The target was the lactose-specific IIa component of the phosphotransferase system from Lactobacillales, part of the machinery these bacteria use to import sugar. Its site was almost entirely helical: a long stretch near the N-terminus, mixing greasy side chains with serines and lysines, and a few residues from later in the chain.

Target sequence: MSDTKKADTQRLMQLIVKSSKVTSLAMQSMKSALAGDLSSARELLDEAKAKGVEAHNIQTEMIQLEIKGEASSPTLLAVHAQDHFMNSHLLLEMVGIVVEQQKQMKALQERVIKLEQVGETHE

Starting minibinder, 82 residues: VARRRRRNRLVDEEIAAELIEEVDGSGSDSPAAREARRILRRLQRRLRRAGDDEEEDEEEEARDISEVLEAVTLLMQAQLNQ

A model of the two together, with the target as the first chain:
Amino acid sequence: MSDTKKADTQRLMQLIVKSSKVTSLAMQSMKSALAGDLSSARELLDEAKAKGVEAHNIQTEMIQLEIKGEASSPTLLAVHAQDHFMNSHLLLEMVGIVVEQQKQMKALQERVIKLEQVGETHE
Amino acid sequence: VARRRRRNRLVDEEIAAELIEEVDGSGSDSPAAREARRILRRLQRRLRRAGDDEEEDEEEEARDISEVLEAVTLLMQAQLNQ
């Protein structure tokens, strides 16, 4: 394997592994939010976003090398890595929406409890 | 001599260890999770046995890459499975 092809493959492997980590953290964040642990959900989501930046930087570098003509030809592995990257990014955005929705649900539940307490006290 | 940095492998112990942590952190005990863990532990043992002096073989690198790809797919399935 040529040095250029080996370097591109290393970037693709890192892109896949980092994208897998984004997916894992995002799923853990969503599970925590659904279980009512919004503190853990936010921490996991922030960690997922940070890993997503790392993955995005690798993709940006690979695109820049391709534009300069310094990348090897597209491979099936490269297409596969882009699928993982795009899937992880979409999942990250969707989990962000779910976490915010659970935050709003908790706030609404607290307001309902207050209204029930006012209705029970007459004065 | 730094043992971990002497070999310029496309798949190394750090990748295998990270993916094993992801499988364990998923909390899943589905068939997909068990298979992913089995693949990754086999890969990890093979990488540890390779040592600093072992020659790289293109077929071994292709197998290692293929096993990572399969494990990542199984991990995704395990995380999405109810």

All structures and effects on binding here were computed, so they are plausible guesses rather than measurements.

In the starting model, binder Asn8 and Leu10 held a loop against the region around target Lys6. From the binder's first helix, Ile15, Glu18 and Glu22 met target Val17, Ser20, Lys21 and Ser24. Its third helix laid Ile65, Val68, Leu69 and Val72 across target Met13, Ile16, Ser20, Leu77 and His80.

With p.Glu58Ile and p.Gln79Lys, both in the third helix, the binder was predicted to grip the target far worse than the starting design. Binder Glu58 had hydrogen-bonded to the backbone of target Met1, and binder Gln79 to target Ser24. Isoleucine has no polar group to offer, and lysine replaces a neutral amide with a charge, but the mutant could not be placed reliably and neither swap could be singled out.

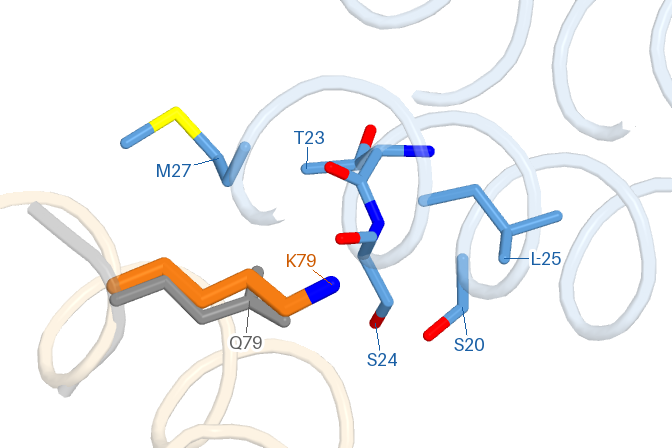
The p.Gln79Lys swap laid onto the earlier pose near target Ser24 and Met27, with the old side chain gray, the new one orange and target residues blue. In every panel, a dashed line is a polar contact in that particular model; some don't hold up in repeat predictions, and the text doesn't count them.

The p.Glu18Met mutant lost predicted affinity relative to the start. In the first helix, binder Glu18 had formed a salt bridge with target Lys21; methionine leaned on target Val17 instead, and binder Leu69 came away from target Ile16 and His80. The new hydrophobic contact apparently did not repay those losses.

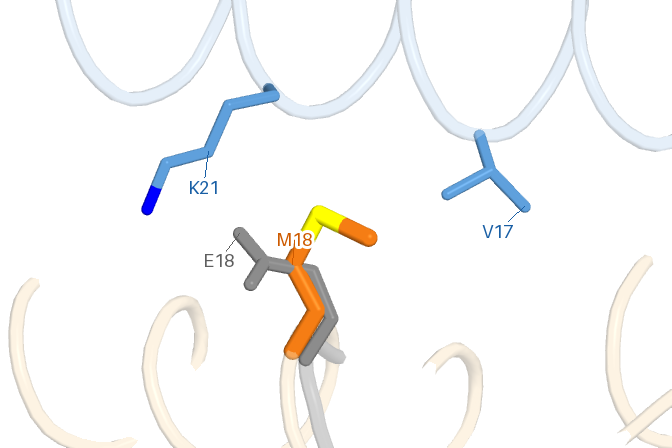
The p.Glu18Met swap beside target Val17 and Lys21.

Next came p.Glu22Gln, which gave a tighter predicted binder than the start. Binder Glu22 had hydrogen-bonded to target Ser20 and Ser24. Glutamine kept the Ser20 bond, let go of Ser24 and bonded to the backbone of target Val17 and Lys21. An amide can donate hydrogen bonds to carbonyls where a carboxylate cannot, which probably explained the gain. Binder Glu18 and Leu19 also settled against target Val17, and the backbone of binder Gly25 bonded to target Gln28. This mutant became the current lead.

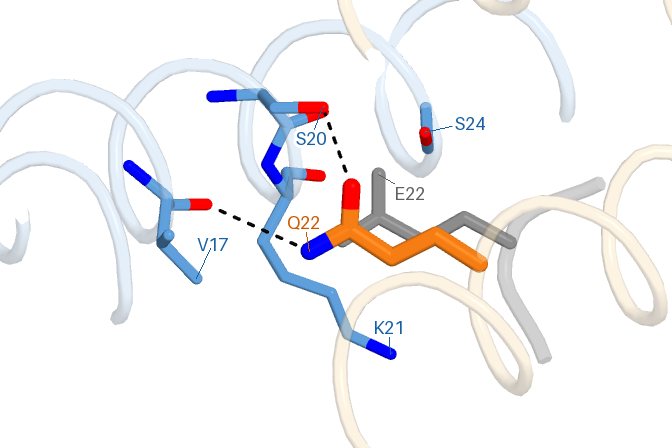
The p.Glu22Gln swap among target Val17, Ser20, Lys21 and Ser24.

Combining p.Gln22Leu with p.Leu69Ile hurt modelled binding badly. Binder Leu22 still rested on target Ser20 and Lys21, but the amide's hydrogen bonds were gone, as was the bond from binder Gly25 to target Gln28. Binder Ile69 touched target Leu77 and His80 just as leucine had. The contacts cast suspicion on position 22, though this pair alone could not settle it.

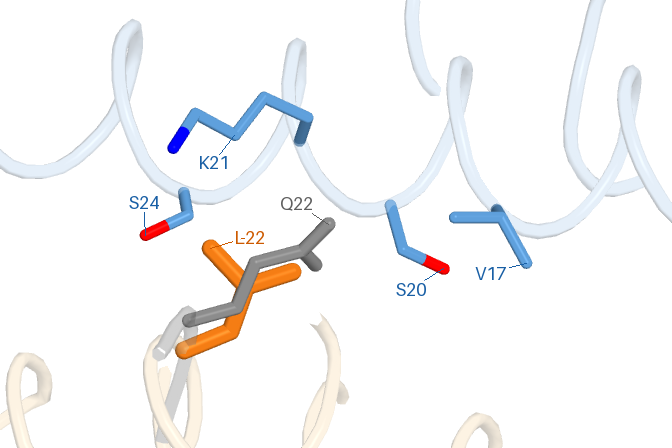
The p.Gln22Leu swap facing target Ser20 and Lys21.

A lone p.Gln22Ala in the binder greatly weakened predicted binding. Alanine managed a backbone hydrogen bond to target Ser24 but gave up glutamine's bonding and packing, while binder Leu80 left target Met27. A new salt bridge between binder Glu21 and target Lys21 did not rescue it, suggesting that the amide mattered a great deal.

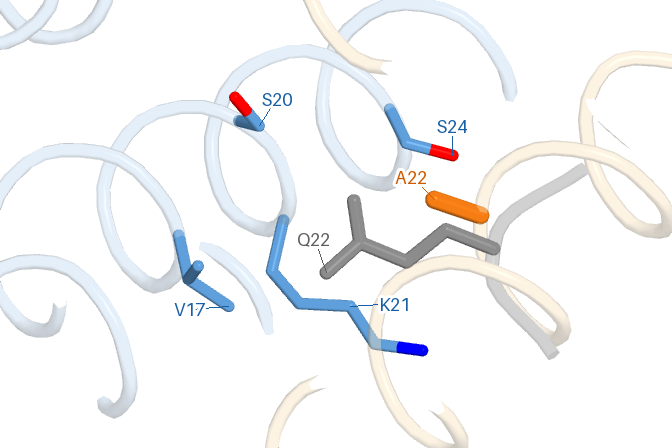
The p.Gln22Ala swap with target Val17, Ser20, Lys21 and Ser24.

Once p.Leu19Ala and p.Asp24Glu were introduced into the first helix, the computed interaction weakened. Binder Leu19 had rested on target Val17, which alanine only grazed; binder position 24 had no lasting contact with either acid in place. Binder Glu18 gained salt bridges to target Lys18 and Lys51, but binder Gln22 lost its bond to the target Lys21 backbone and binder Val72 left target Ile16. Lost bulk at position 19 seemed the likelier cause, although it was not isolated.

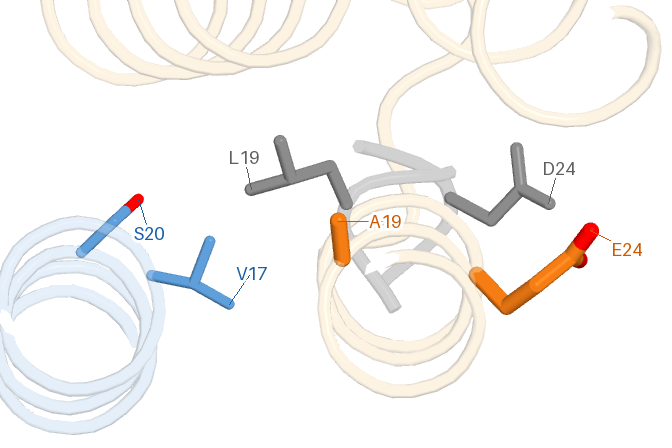
The p.Leu19Ala and p.Asp24Glu swaps, shown with target Val17 and Ser20.

With p.Leu19Lys and p.Ile65Val, the binder was expected to hold the target far less well than the current lead. Binder Leu19 had covered target Val17, and binder Ile65 target Met13. No trustworthy arrangement emerged for the mutant. Putting a charge on one hydrophobic contact while trimming another could have done harm at either place.

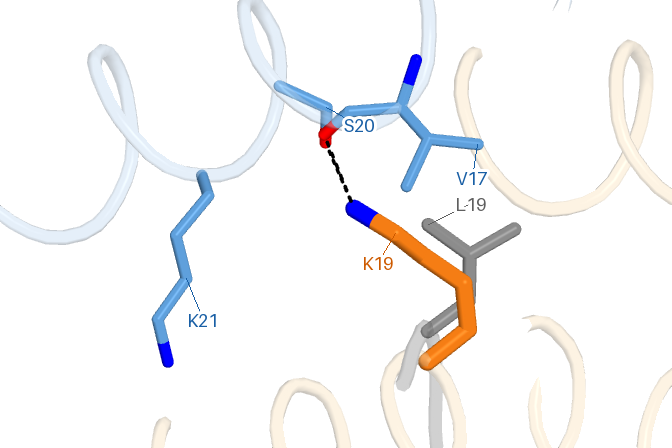
The p.Leu19Lys swap near target Val17, Ser20 and Lys21.

The p.Leu69Ile mutant roughly kept its predicted affinity, and the current lead stood. Isoleucine, as large and as greasy as leucine, lay against the same target residues, Leu77 and His80. That pointed to p.Gln22Leu as the damaging half of the earlier pair.

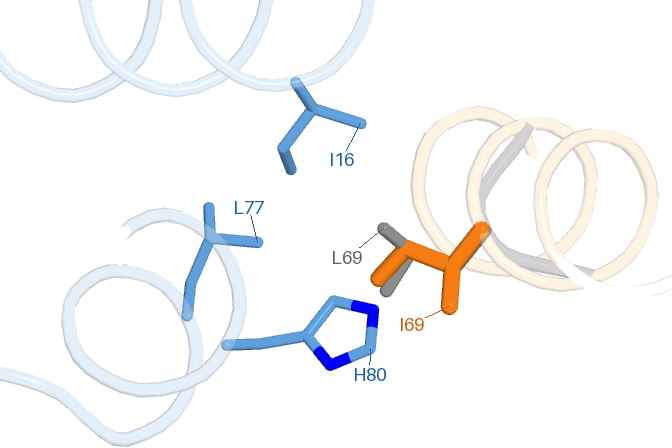
The p.Leu69Ile swap beside target Ile16, Leu77 and His80.

When p.Ile15Arg was evaluated, the result was a far looser predicted binder than the current lead. Binder Ile15 had packed against target Val17 from the first helix, and the mutant found no convincing placement. A long, positively charged side chain may have been hard to accommodate beside that valine, on a target helix already bearing lysines.

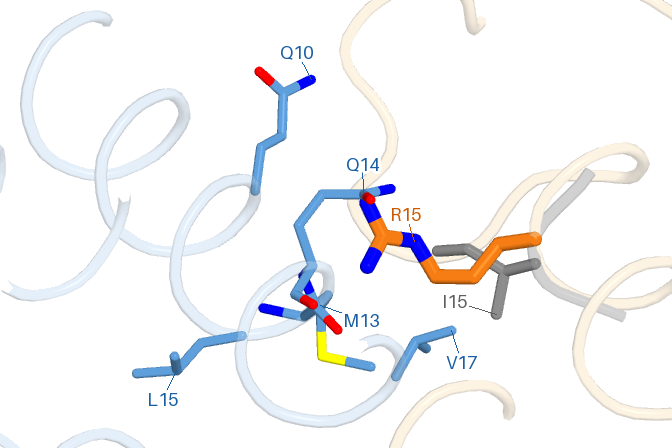
The p.Ile15Arg swap laid onto the earlier pose near target Met13, Gln14 and Val17.

The double change of p.Glu18Phe and p.Leu69Ala severely hurt computed binding. Binder Glu18 had touched target Val17 and paired with target Lys21, while binder Leu69 had reached target Leu77 and His80. Phenylalanine cannot form that salt bridge, and alanine was probably too short for that packing, but the complex was too uncertain to show new contacts or divide the blame.

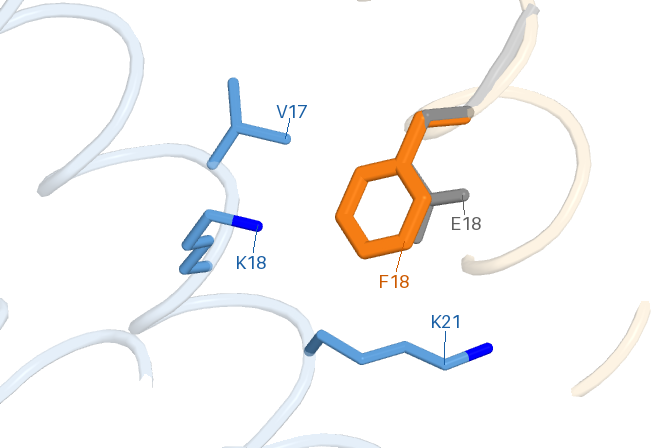
The p.Glu18Phe swap laid onto the earlier pose beside target Val17, Lys18 and Lys21.

Placing p.Ile65Phe in the binder's third helix weakened predicted binding. Isoleucine had contacted target Met13, and the ring extended to target Thr9 and Leu77 as well. However, binder Ile15 and Glu18 both left target Val17, and binder Leu80 left target Met27. The larger residue seemed to gain local contact at the expense of the fit elsewhere.

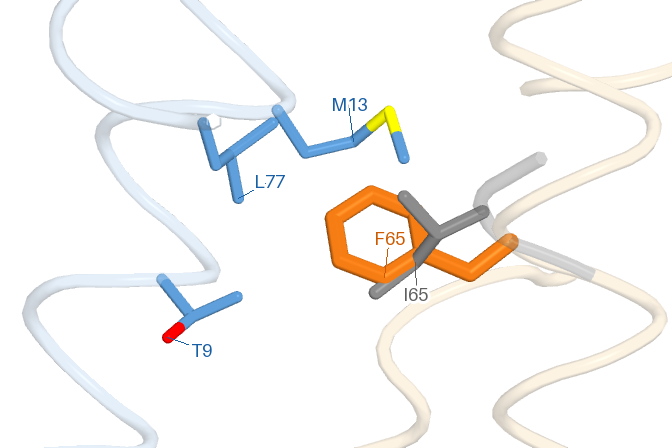
The p.Ile65Phe swap among target Thr9, Met13 and Leu77.

Once p.Leu69Val and p.Gln82Phe were in place, the modelled interaction persisted much as before. Binder Val69 kept target His80 but lost target Leu77, which binder Ile65 picked up. At the binder's C-terminus, Gln82 had only brushed target Lys31, whereas phenylalanine lay across target Met27, Met30 and Lys31. The extra packing brought no clear net benefit, for reasons the contacts did not settle, and neither swap was kept.

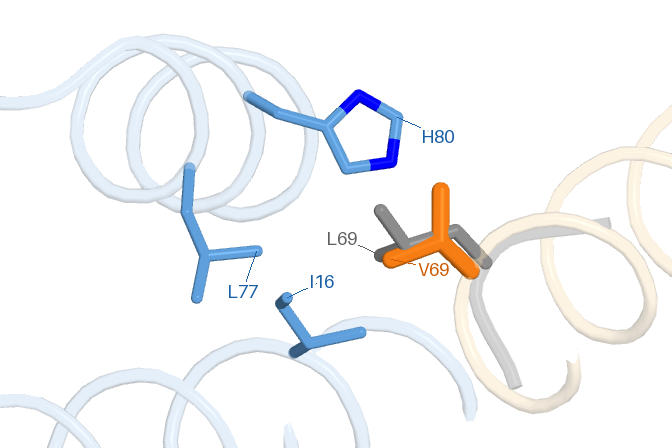
The p.Leu69Val swap with target Ile16, Leu77 and His80.

With p.Val68Phe, the binder's predicted grip was worse than that of the current lead. Valine had sat on target Met13 from the third helix. Phenylalanine spread over target Met13, Ile16 and Val17, but binder Ile65 lost its own hold on that methionine. As at position 65, a ring may have crowded a surface already suited to smaller side chains.

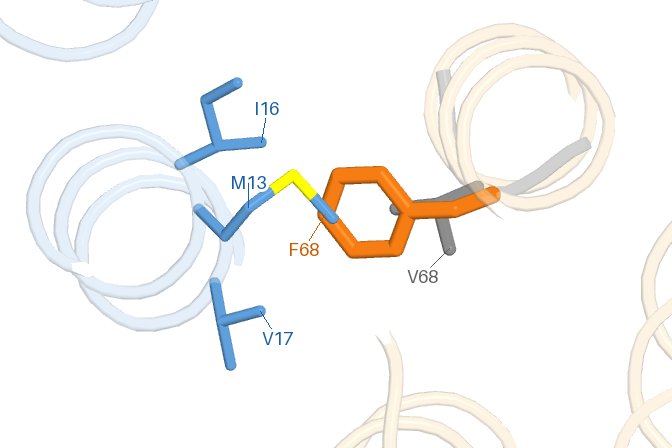
The p.Val68Phe swap against target Met13, Ile16 and Val17.

The p.Gln22Lys mutant lost a great deal of predicted affinity. It had no dependable pose to compare with glutamine's bonds to target Ser20 and the nearby backbone. Lysine can donate hydrogen bonds, but it lacks the amide's shape and would bring positive charge close to target Lys21, either of which might have accounted for the loss.

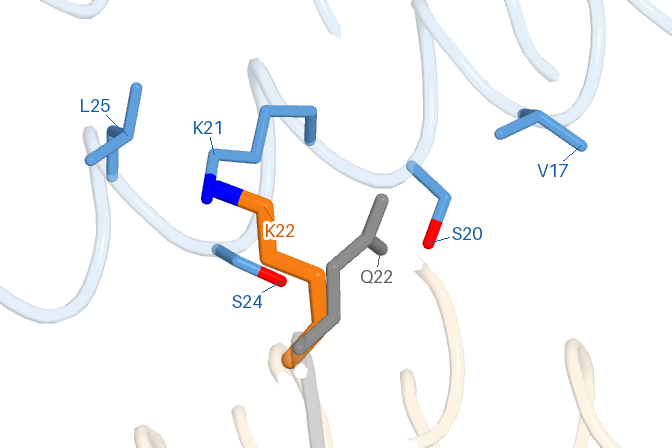
The p.Gln22Lys swap near target Val17, Ser20, Lys21 and Ser24.

Then p.Ile15Gln and p.Met76Gln were evaluated together, giving a tighter predicted binder than the current lead. Binder Gln15 rested on target Val17 as isoleucine had, and binder position 76, in the third helix, scarcely reached target His84 before or after. Elsewhere, binder Glu18 added packing against target Lys21 and binder Gln22 gained packing and a hydrogen bond with target Ser24, while binder Leu10 left target Gln10. The first helix may have seated better, but the swapped residues' own contacts did not explain why, and neither could take sole credit. Both were carried forward into the current lead.

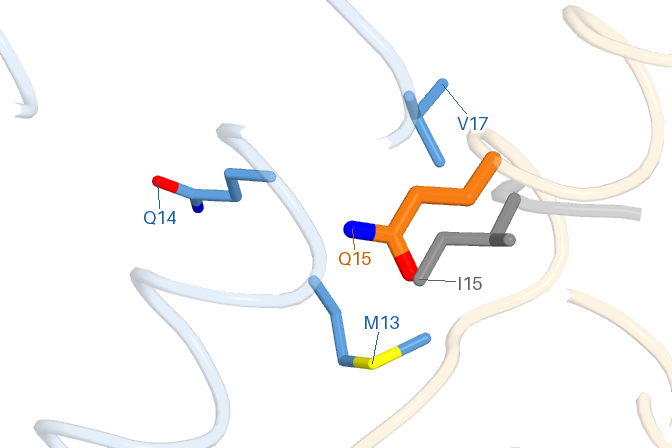
The p.Ile15Gln swap beside target Met13, Gln14 and Val17.

The p.Ala62Glu change was about neutral for predicted binding and was not retained. Neither side chain at this third-helix position made a persistent contact with the target, which presumably made the charge easy to tolerate. Binder Gln22 lost its bond to the backbone of target Val17 without evident cost.

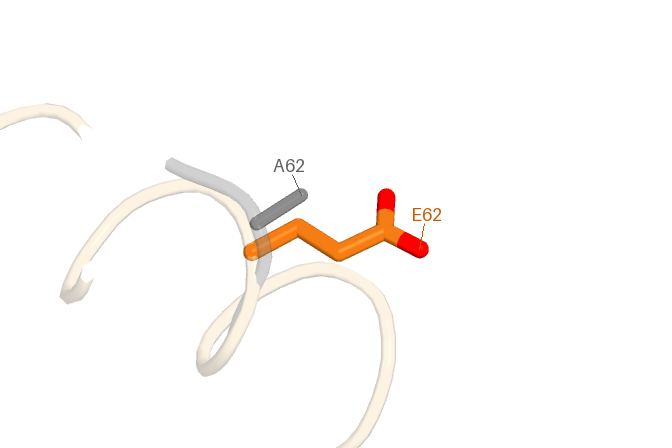
The p.Ala62Glu swap, with no target residue close enough to be drawn.

The best design overall carried p.Ile15Gln, p.Glu22Gln and p.Met76Gln. It was predicted to bind far better than the start, through a confidently modelled interface.

Final sequence: VARRRRRNRLVDEEQAAELIEQVDGSGSDSPAAREARRILRRLQRRLRRAGDDEEEDEEEEARDISEVLEAVTLLQQAQLNQ

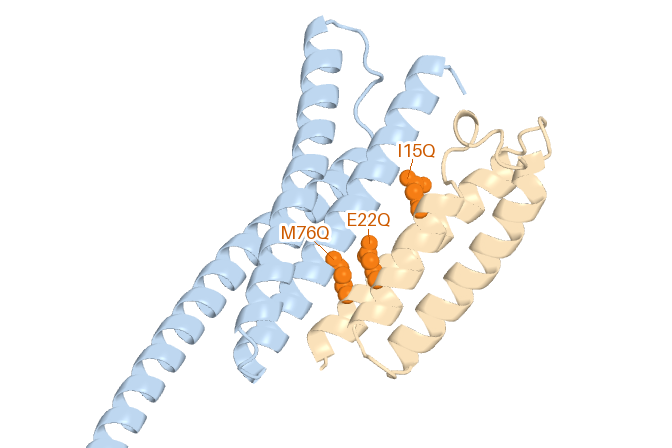
The whole final complex, with the target pale blue, the binder pale orange and the side chains that differ from the start as orange spheres.

Taken together, the predictions favored a neutral amide at binder position 22, bonding to target Ser20, Ser24 and the neighboring backbone. Glutamate was poorer there, and alanine, lysine and apparently leucine much poorer. Around it they favored binder Glu18 opposite target Lys21 and probably binder Leu19 on target Val17. Binder position 15 accepted isoleucine or glutamine but not arginine, with glutamines at 15 and 76 doing best as a pair.

On the third helix, the models preferred modest aliphatic residues, binder Ile65 and Val68, over target Met13, while binder position 69 tolerated leucine, isoleucine or, in a paired swap, valine near target His80. Binder Val72, Gln79 and Leu80 continued the interface over target Ile16, Ser24 and Met27, though none was tested alone. The predictions argued against new positive charge facing the target from Val17 to Ser24, against trading polar contacts for greasy ones, and against aromatic rings over target Met13, where added local packing came with losses elsewhere.